Redesigning a minibinder against the exodeoxyribonuclease 7 small subunit

The target is the exodeoxyribonuclease 7 small subunit from Anaerolineaceae.

Target sequence: MTKKTTAITQTPVEELSYEQAYAELDGIVALLEQEQTDLEATIGWFERGQALAKHCQQLLDQAELRIRTLGGELPEDKSDDV

Starting minibinder: SSKEALEILSELRQMLLQRLEELAELARKVLEENASNPEVAEELKEIIKSMEEHIESMKKSIEEIKRILSQ

Modelled complex:
């Protein structure tokens, strides 16, 4: 059962869509800019923000593969000599 | 510090925007090369539209955050 996801959540990052992960990253950036009274919270939000950004990058890699596949390029794991 | 964290995350977000812009351009090129295949073209048009909407949203979000910081 998937927990409800919003802009800033405790949802495992790998369960988020690109849009959800980006929105949460954006929310974390805004939080860090406005209210920063707790060092432990800042560290936690920073670590989550980095994980969100990495997840977004992975989803973009997947989107690139899909685009290239639609264009007739096949993913090849044998770029090495055969 | 919290300012270093902000700078790092803001830069990562900007890199995501740049990468998404590059992928949207790639998708447009692939669409042009495959416009005669209706199933491929339809999916690429949907991908491009979604990517362009996300790009615009990300740019507006970055601008809004800068506006808030200057309050």
């Amino acid at each position: 059962m998937t927990k409800k996801t919003t802009a800033i959540t405790q949802t495992p990052v790998e369960e988020l869509s690109y849009e959800q992960a980006y929105a949460e990253l954006d929310g974390i950036v805004a939080l860090l800019e406005q209210e920063q009274t707790d060092l432990e919270a800042t560290i936690g939000w920073f670590e989550r923000g980095q994980a969100l950004a990495k997840h977004c990058q992975q989803l973009l890699d997947q989107a690139e593969l899909r685009i290239r596949t639609l264009g007739g390029e096949l993913p090849e794991d044998k770029s090495d000599d055969v | 510090s919290s300012k270093e964290a902000l700078e790092i995350l803001s830069e990562l977000r900007q890199m995501l925007l740049q990468r998404l812009e590059e992928l949207a351009e790639l998708a447009r090129k692939v669409l042009e090369e495959n416009a005669s295949n209706p199933e491929v073209a339809e999916e690429l048009k949907e991908i491009i539209k979604s990517m362009e909407e996300h790009i615009e949203s990300m740019k507006k979000s970055i601008e809004e955050i800068k506006r808030i910081l200057s309050q």

Every structure and every effect on binding described here is a computed prediction, not a measurement.

The first round makes Ile65Val, which is expected to leave binding about the same. On the binder's second helix, Ile65 only grazes the target's Asp26 and Ala30, and the shorter valine only grazes its Glu33. So loose a contact probably has little to lose. The starting design remains the template.

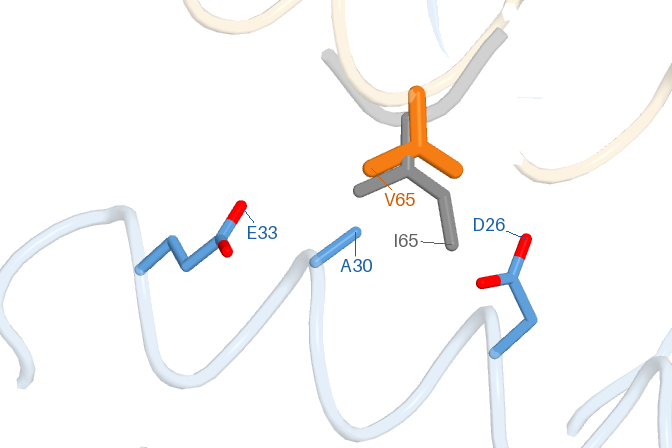
Ile65Val near target Asp26, Ala30 and Glu33, with the old side chain in gray, the new one in orange and target residues in blue. Only one of the repeated predictions is pictured each time, with dashes for its possible hydrogen bonds; the text follows the consensus of the predictions, so the two can differ.

Round two tries Leu69Ile, with no expected change in binding. Near the end of the second helix, the leucine has no consistent contact with the target, and its isomer merely brushes target Glu33 and Gln34. The mutation is dropped.

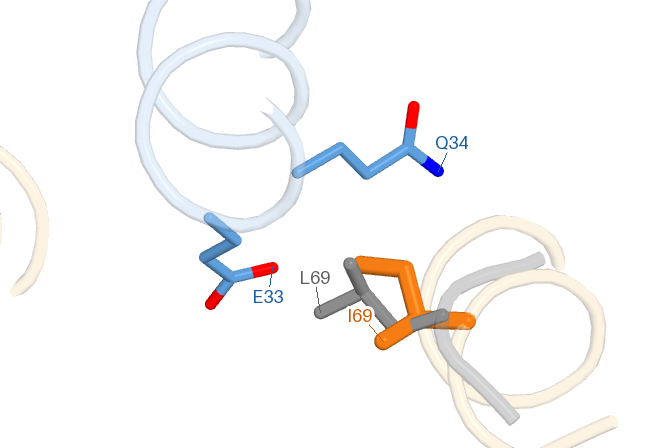
Leu69Ile with target Glu33 and Gln34.

Leu23Ile + Leu69Ile, in round three, is expected to make little difference. On the first helix, Ile23 lies against target Leu60 and Glu64 just as the leucine does. Ile69 now rests on target Glu33, while binder Met51 loses target Ile67. Hydrophobic bulk is conserved, which may be why so little changes. The template stays.

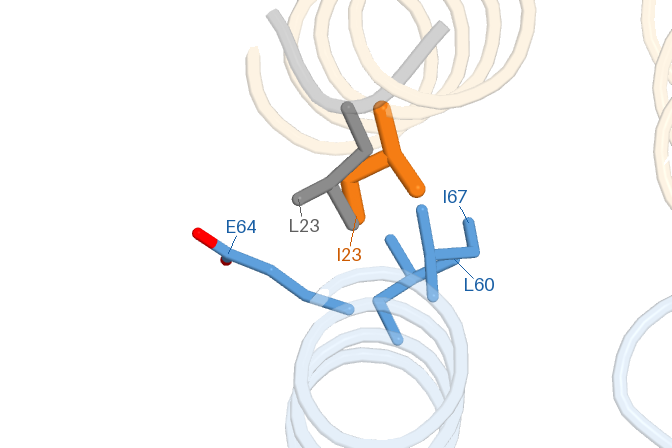
Leu23Ile with target Leu60, Glu64 and Ile67.

Round four brings Leu16Met + Leu20Phe, which is expected to hurt. Both sit on the first helix. Leu16 fits against target Ala53, Cys56 and Gln57, whereas methionine keeps Cys56 and trades the others for Tyr22. Phe20 retains the leucine's contact with target Tyr18 and adds Leu60, but binder Met51 again loses target Ile67. Longer or bulkier side chains may disturb the fit here, though neither can be blamed individually. Both are discarded.

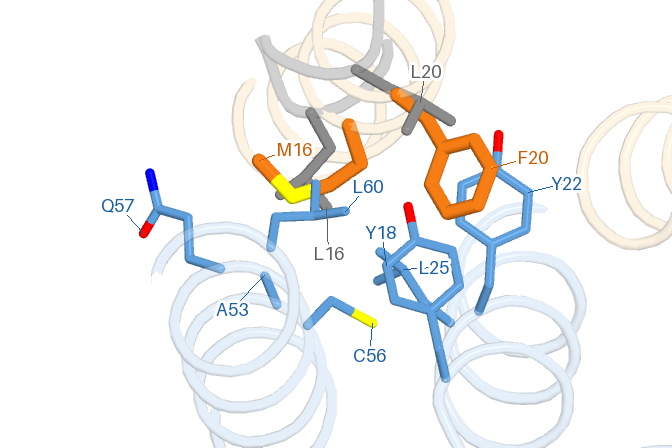
Leu16Met + Leu20Phe among target Tyr18, Tyr22, Ala53, Cys56, Gln57 and Leu60.

In round five, Leu9Tyr + Leu16Phe is expected to hurt a great deal. Leu9, on the first helix, nestles among target Leu25, Phe46, Gly49 and Gln50. Tyrosine reaches further, to Val29 and Leu32, and hydrogen-bonds to the backbone of Phe46 and Gln50. Phe16 keeps the leucine's partners, while binder Leu20 loses target Tyr18. These contacts hardly explain so large a setback. The rigid rings may crowd sites suited to leucine, but their effects cannot be separated. The template is unchanged.

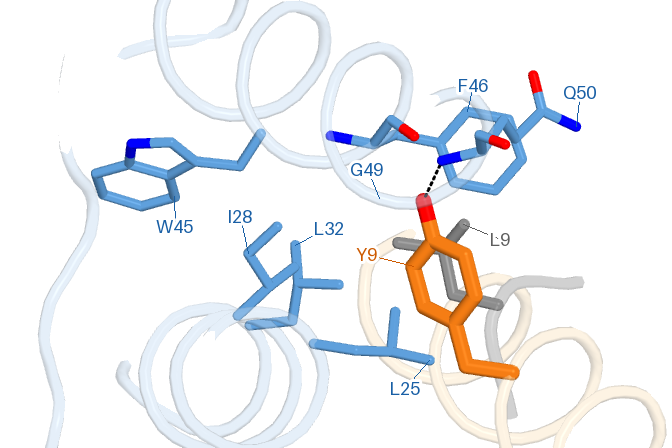
Leu9Tyr with target Leu25, Leu32, Phe46, Gly49 and Gln50.

Round six tests Ser61Phe, and binding is expected to hold steady. The serine, on the second helix, hydrogen-bonds to target Asp26. Phenylalanine cannot make that bond and leans against the same residue instead, perhaps an even exchange. Serine stays.

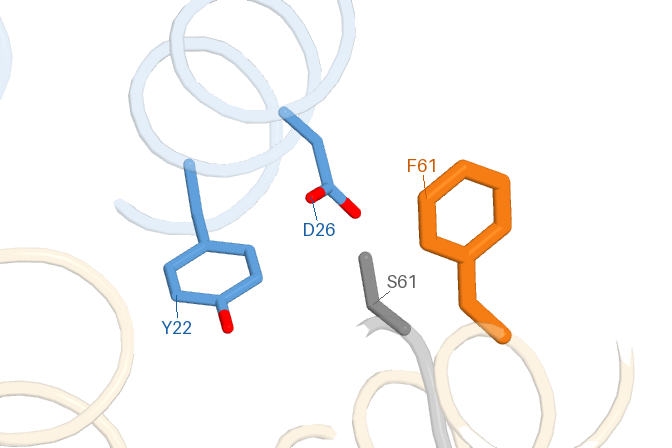
Ser61Phe beside target Tyr22 and Asp26.

Met58Ala comes in round seven and is expected to help. Methionine and alanine both touch target Tyr22 from the second helix, so the contacts alone do not explain the gain. Alanine favors helices and has no flexible chain to immobilize, and it may let the binder settle more comfortably against the ring. This design becomes the template.

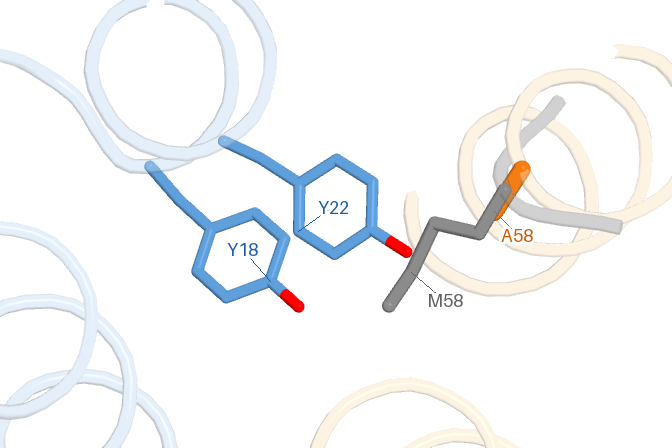
Met58Ala with target Tyr18 and Tyr22.

Round eight makes Leu9Met, which is expected to neither help nor hurt. Methionine keeps target Phe46, Gly49 and Gln50 and exchanges Leu25 for Ile28 and Leu32. Elsewhere, binder Ala5 gains target Leu32, and binder Leu69 gains target Glu33. This largely nonpolar site seems to accept a flexible hydrophobic chain as readily as leucine, which is retained.

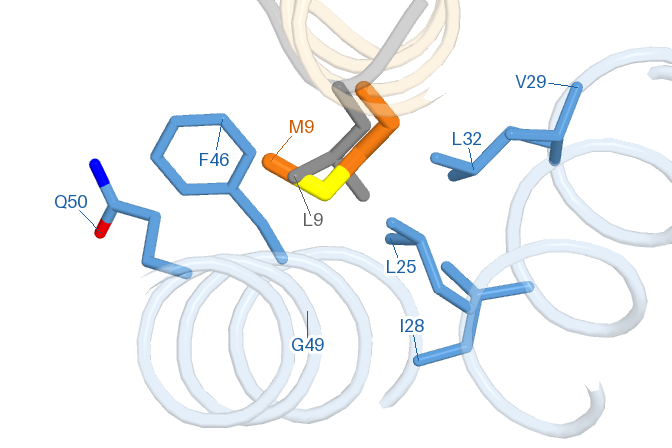
Leu9Met among target Leu25, Ile28, Leu32, Phe46, Gly49 and Gln50.

No real change is expected from Ile68His in round nine. Neither side chain makes lasting contact with the target from this spot late in the second helix, which probably explains why a more polar residue is tolerated. The template keeps isoleucine.

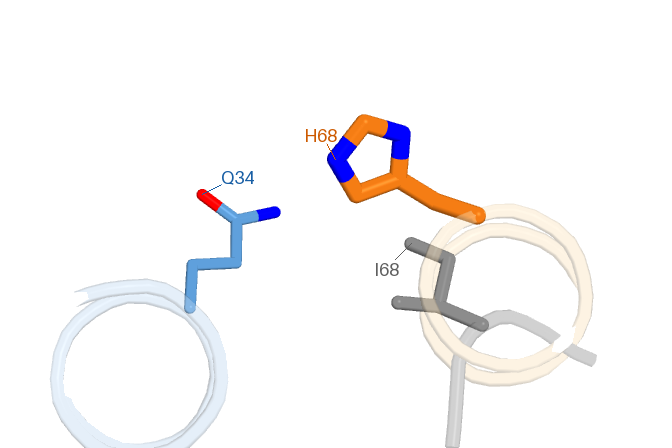
Ile68His near target Gln34.

Round ten repeats Ile65Val, now alongside Ala58, and the expected effect is again negligible. Isoleucine and valine both just skim target Glu33, so the missing methyl group appears to matter little. It is not carried forward.

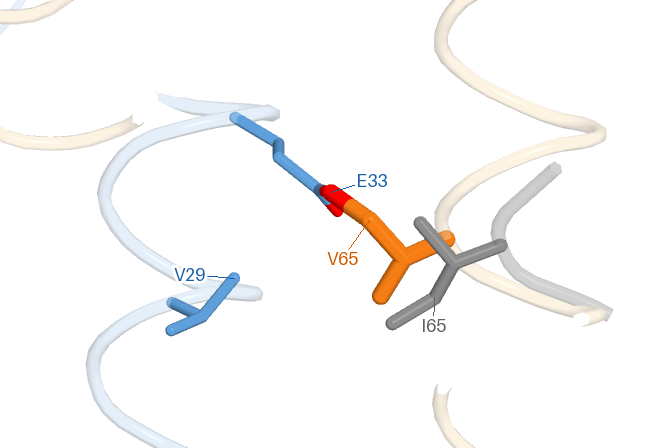
Ile65Val with target Val29 and Glu33.

With Leu12Gln in round eleven, binding is expected to stay level. Glutamine rests against target Ala53 as the leucine does, suggesting that this first-helix position does not need a fully hydrophobic side chain. The template remains as it is.

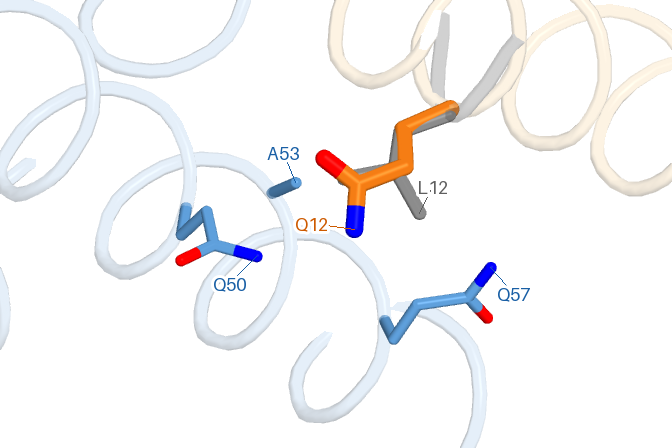
Leu12Gln with target Gln50, Ala53 and Gln57.

Round twelve introduces Arg13Ile, which is expected to help. From the first helix, the arginine forms a salt bridge with target Asp26, lies against Tyr22 and Val29, and has a backbone hydrogen bond with Tyr22. Isoleucine gives these up and meets target Leu25. The surrounding contacts shift too. Binder Leu20 and Met51 gain target Leu60, and binder Ser57 gains target Tyr22, while binder Leu16, Met51 and Ala58 lose target Ala53, Ile67 and Tyr22, respectively. Stripping water from a charged group is costly even when it forms a salt bridge, so a compact hydrophobic residue may suit this spot better. Ile13 joins Ala58 in the template.

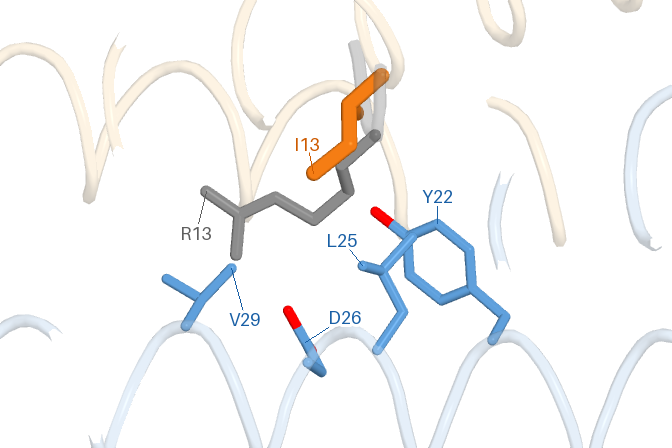
Arg13Ile with target Tyr22, Leu25, Asp26 and Val29.

Arg19Tyr + Leu26Arg, in round thirteen, is expected to leave binding much as it is. On the first helix, Arg19 touches target Leu60 and forms salt bridges with Asp61 and Glu64. Tyrosine loses the bridges but lies along Gln57, Leu60 and Asp61, hydrogen-bonding to the last. Further along, Leu26 rests on target Ile67 and Arg68, whereas arginine scarcely reaches Ile67. Binder Leu16 also loses target Tyr22, and binder Val30 loses target Ile67. Gains may offset losses, but the pair cannot show this. Neither is kept.

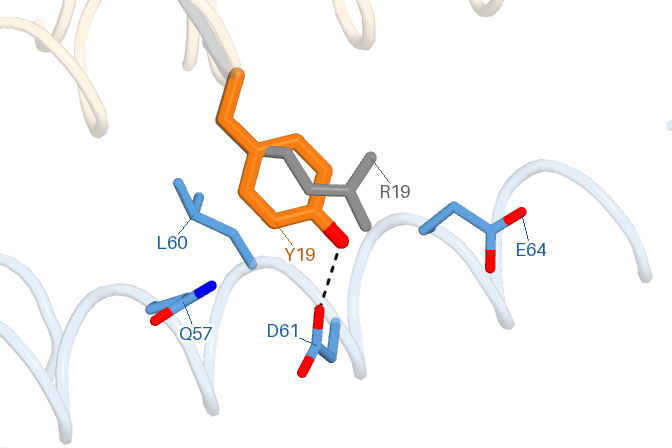
Arg19Tyr with target Gln57, Leu60, Asp61 and Glu64.

Round fourteen tries His54Trp, with no expected gain or loss. The histidine, on the second helix, touches target Tyr18 and Glu19. Tryptophan keeps both and extends to Leu60, while binder Met51 moves from target Leu60 to Ile67. The larger ring may simply take over a surface that is already covered. Histidine stays.

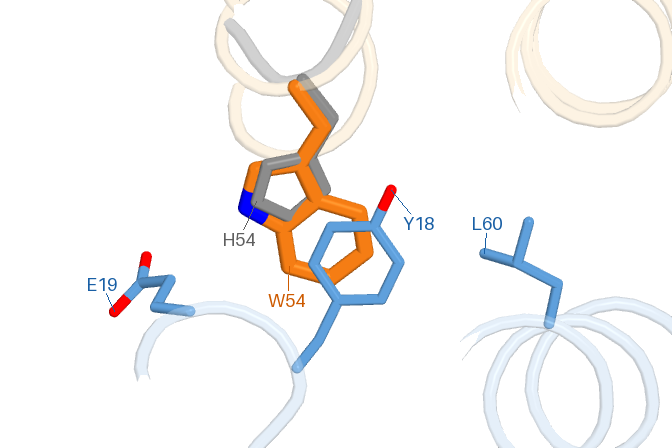
His54Trp with target Tyr18, Glu19 and Leu60.

In round fifteen, Met51Val + Glu64Asp is expected to have little effect. Both shorten second-helix side chains, and neither new residue reliably reaches the target. Valine gives up the methionine's contact with target Leu60, while aspartate withdraws a negative charge from beside target Glu33. Lost contact and relieved repulsion might cancel, or both might be minor. The template is unchanged.

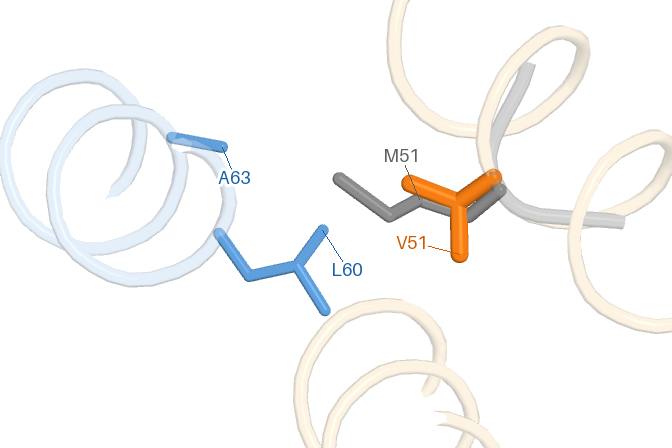
Met51Val near target Leu60 and Ala63.

Round sixteen combines Ala5Tyr + Ile68His, and the pair is expected to help. Near the start of the first helix, Ala5 touches only target Phe46, whereas tyrosine spreads across Leu32, Thr42, Ile43 and Phe46. His68 rests against target Glu33, as Ile68 does in this template. Covering that largely hydrophobic patch is a plausible source of the gain, especially since Ile68His alone is neutral on an earlier template, but Ala5Tyr is never tested by itself. Both are kept.

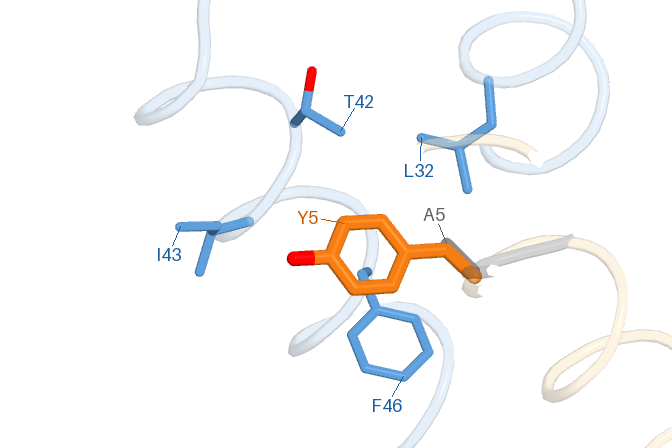
Ala5Tyr with target Leu32, Thr42, Ile43 and Phe46.

The best design overall carries Ala5Tyr + Arg13Ile + Met58Ala + Ile68His. It is predicted to bind far better than the starting design, and its interface is modelled with confidence.

Final minibinder: SSKEYLEILSELIQMLLQRLEELAELARKVLEENASNPEVAEELKEIIKSMEEHIESAKKSIEEIKRHLSQ

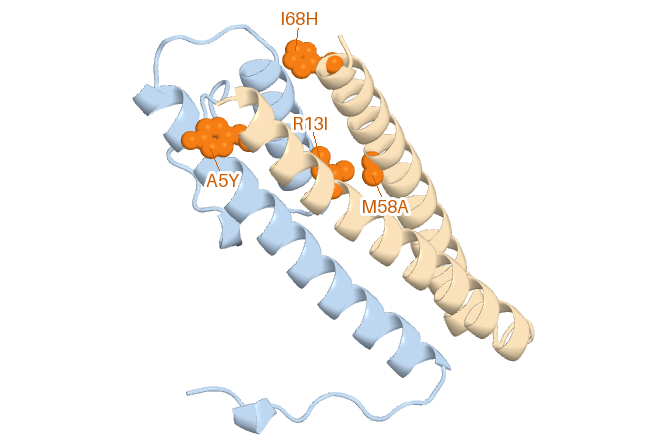
The final complex, with the target in pale blue, the binder in pale orange and the side chains that differ from the start as orange spheres.

For this target, the predictions favor a largely hydrophobic face along the binder's first helix. Tyrosine at binder position 5, adopted together with His68, covers the patch around target Leu32 and Phe46. Leucine or methionine at 9 fits beside target Phe46 and Gly49, isoleucine at 13 meets target Tyr22 and Leu25, and leucines at 16, 20 and 23 line the stretch from target Cys56 to Glu64. Binder Leu26, Ala27, Val30, Val40, Leu44 and Ile47 cover target Ile67 and Leu70, while binder Arg19 pairs with target Asp61 and Glu64, and binder Glu43 with target Arg66. Most of these last contacts go untested. On the second helix, the predictions prefer a small alanine at 58, while the changes tried at 54, 61, 65 and 69, like glutamine at 12 on the first, make little difference.

The predictions argue against keeping arginine at 13 for the sake of its salt bridge, and against enlarging Leu16 together with Leu9 or Leu20, above all with aromatic rings at both 9 and 16.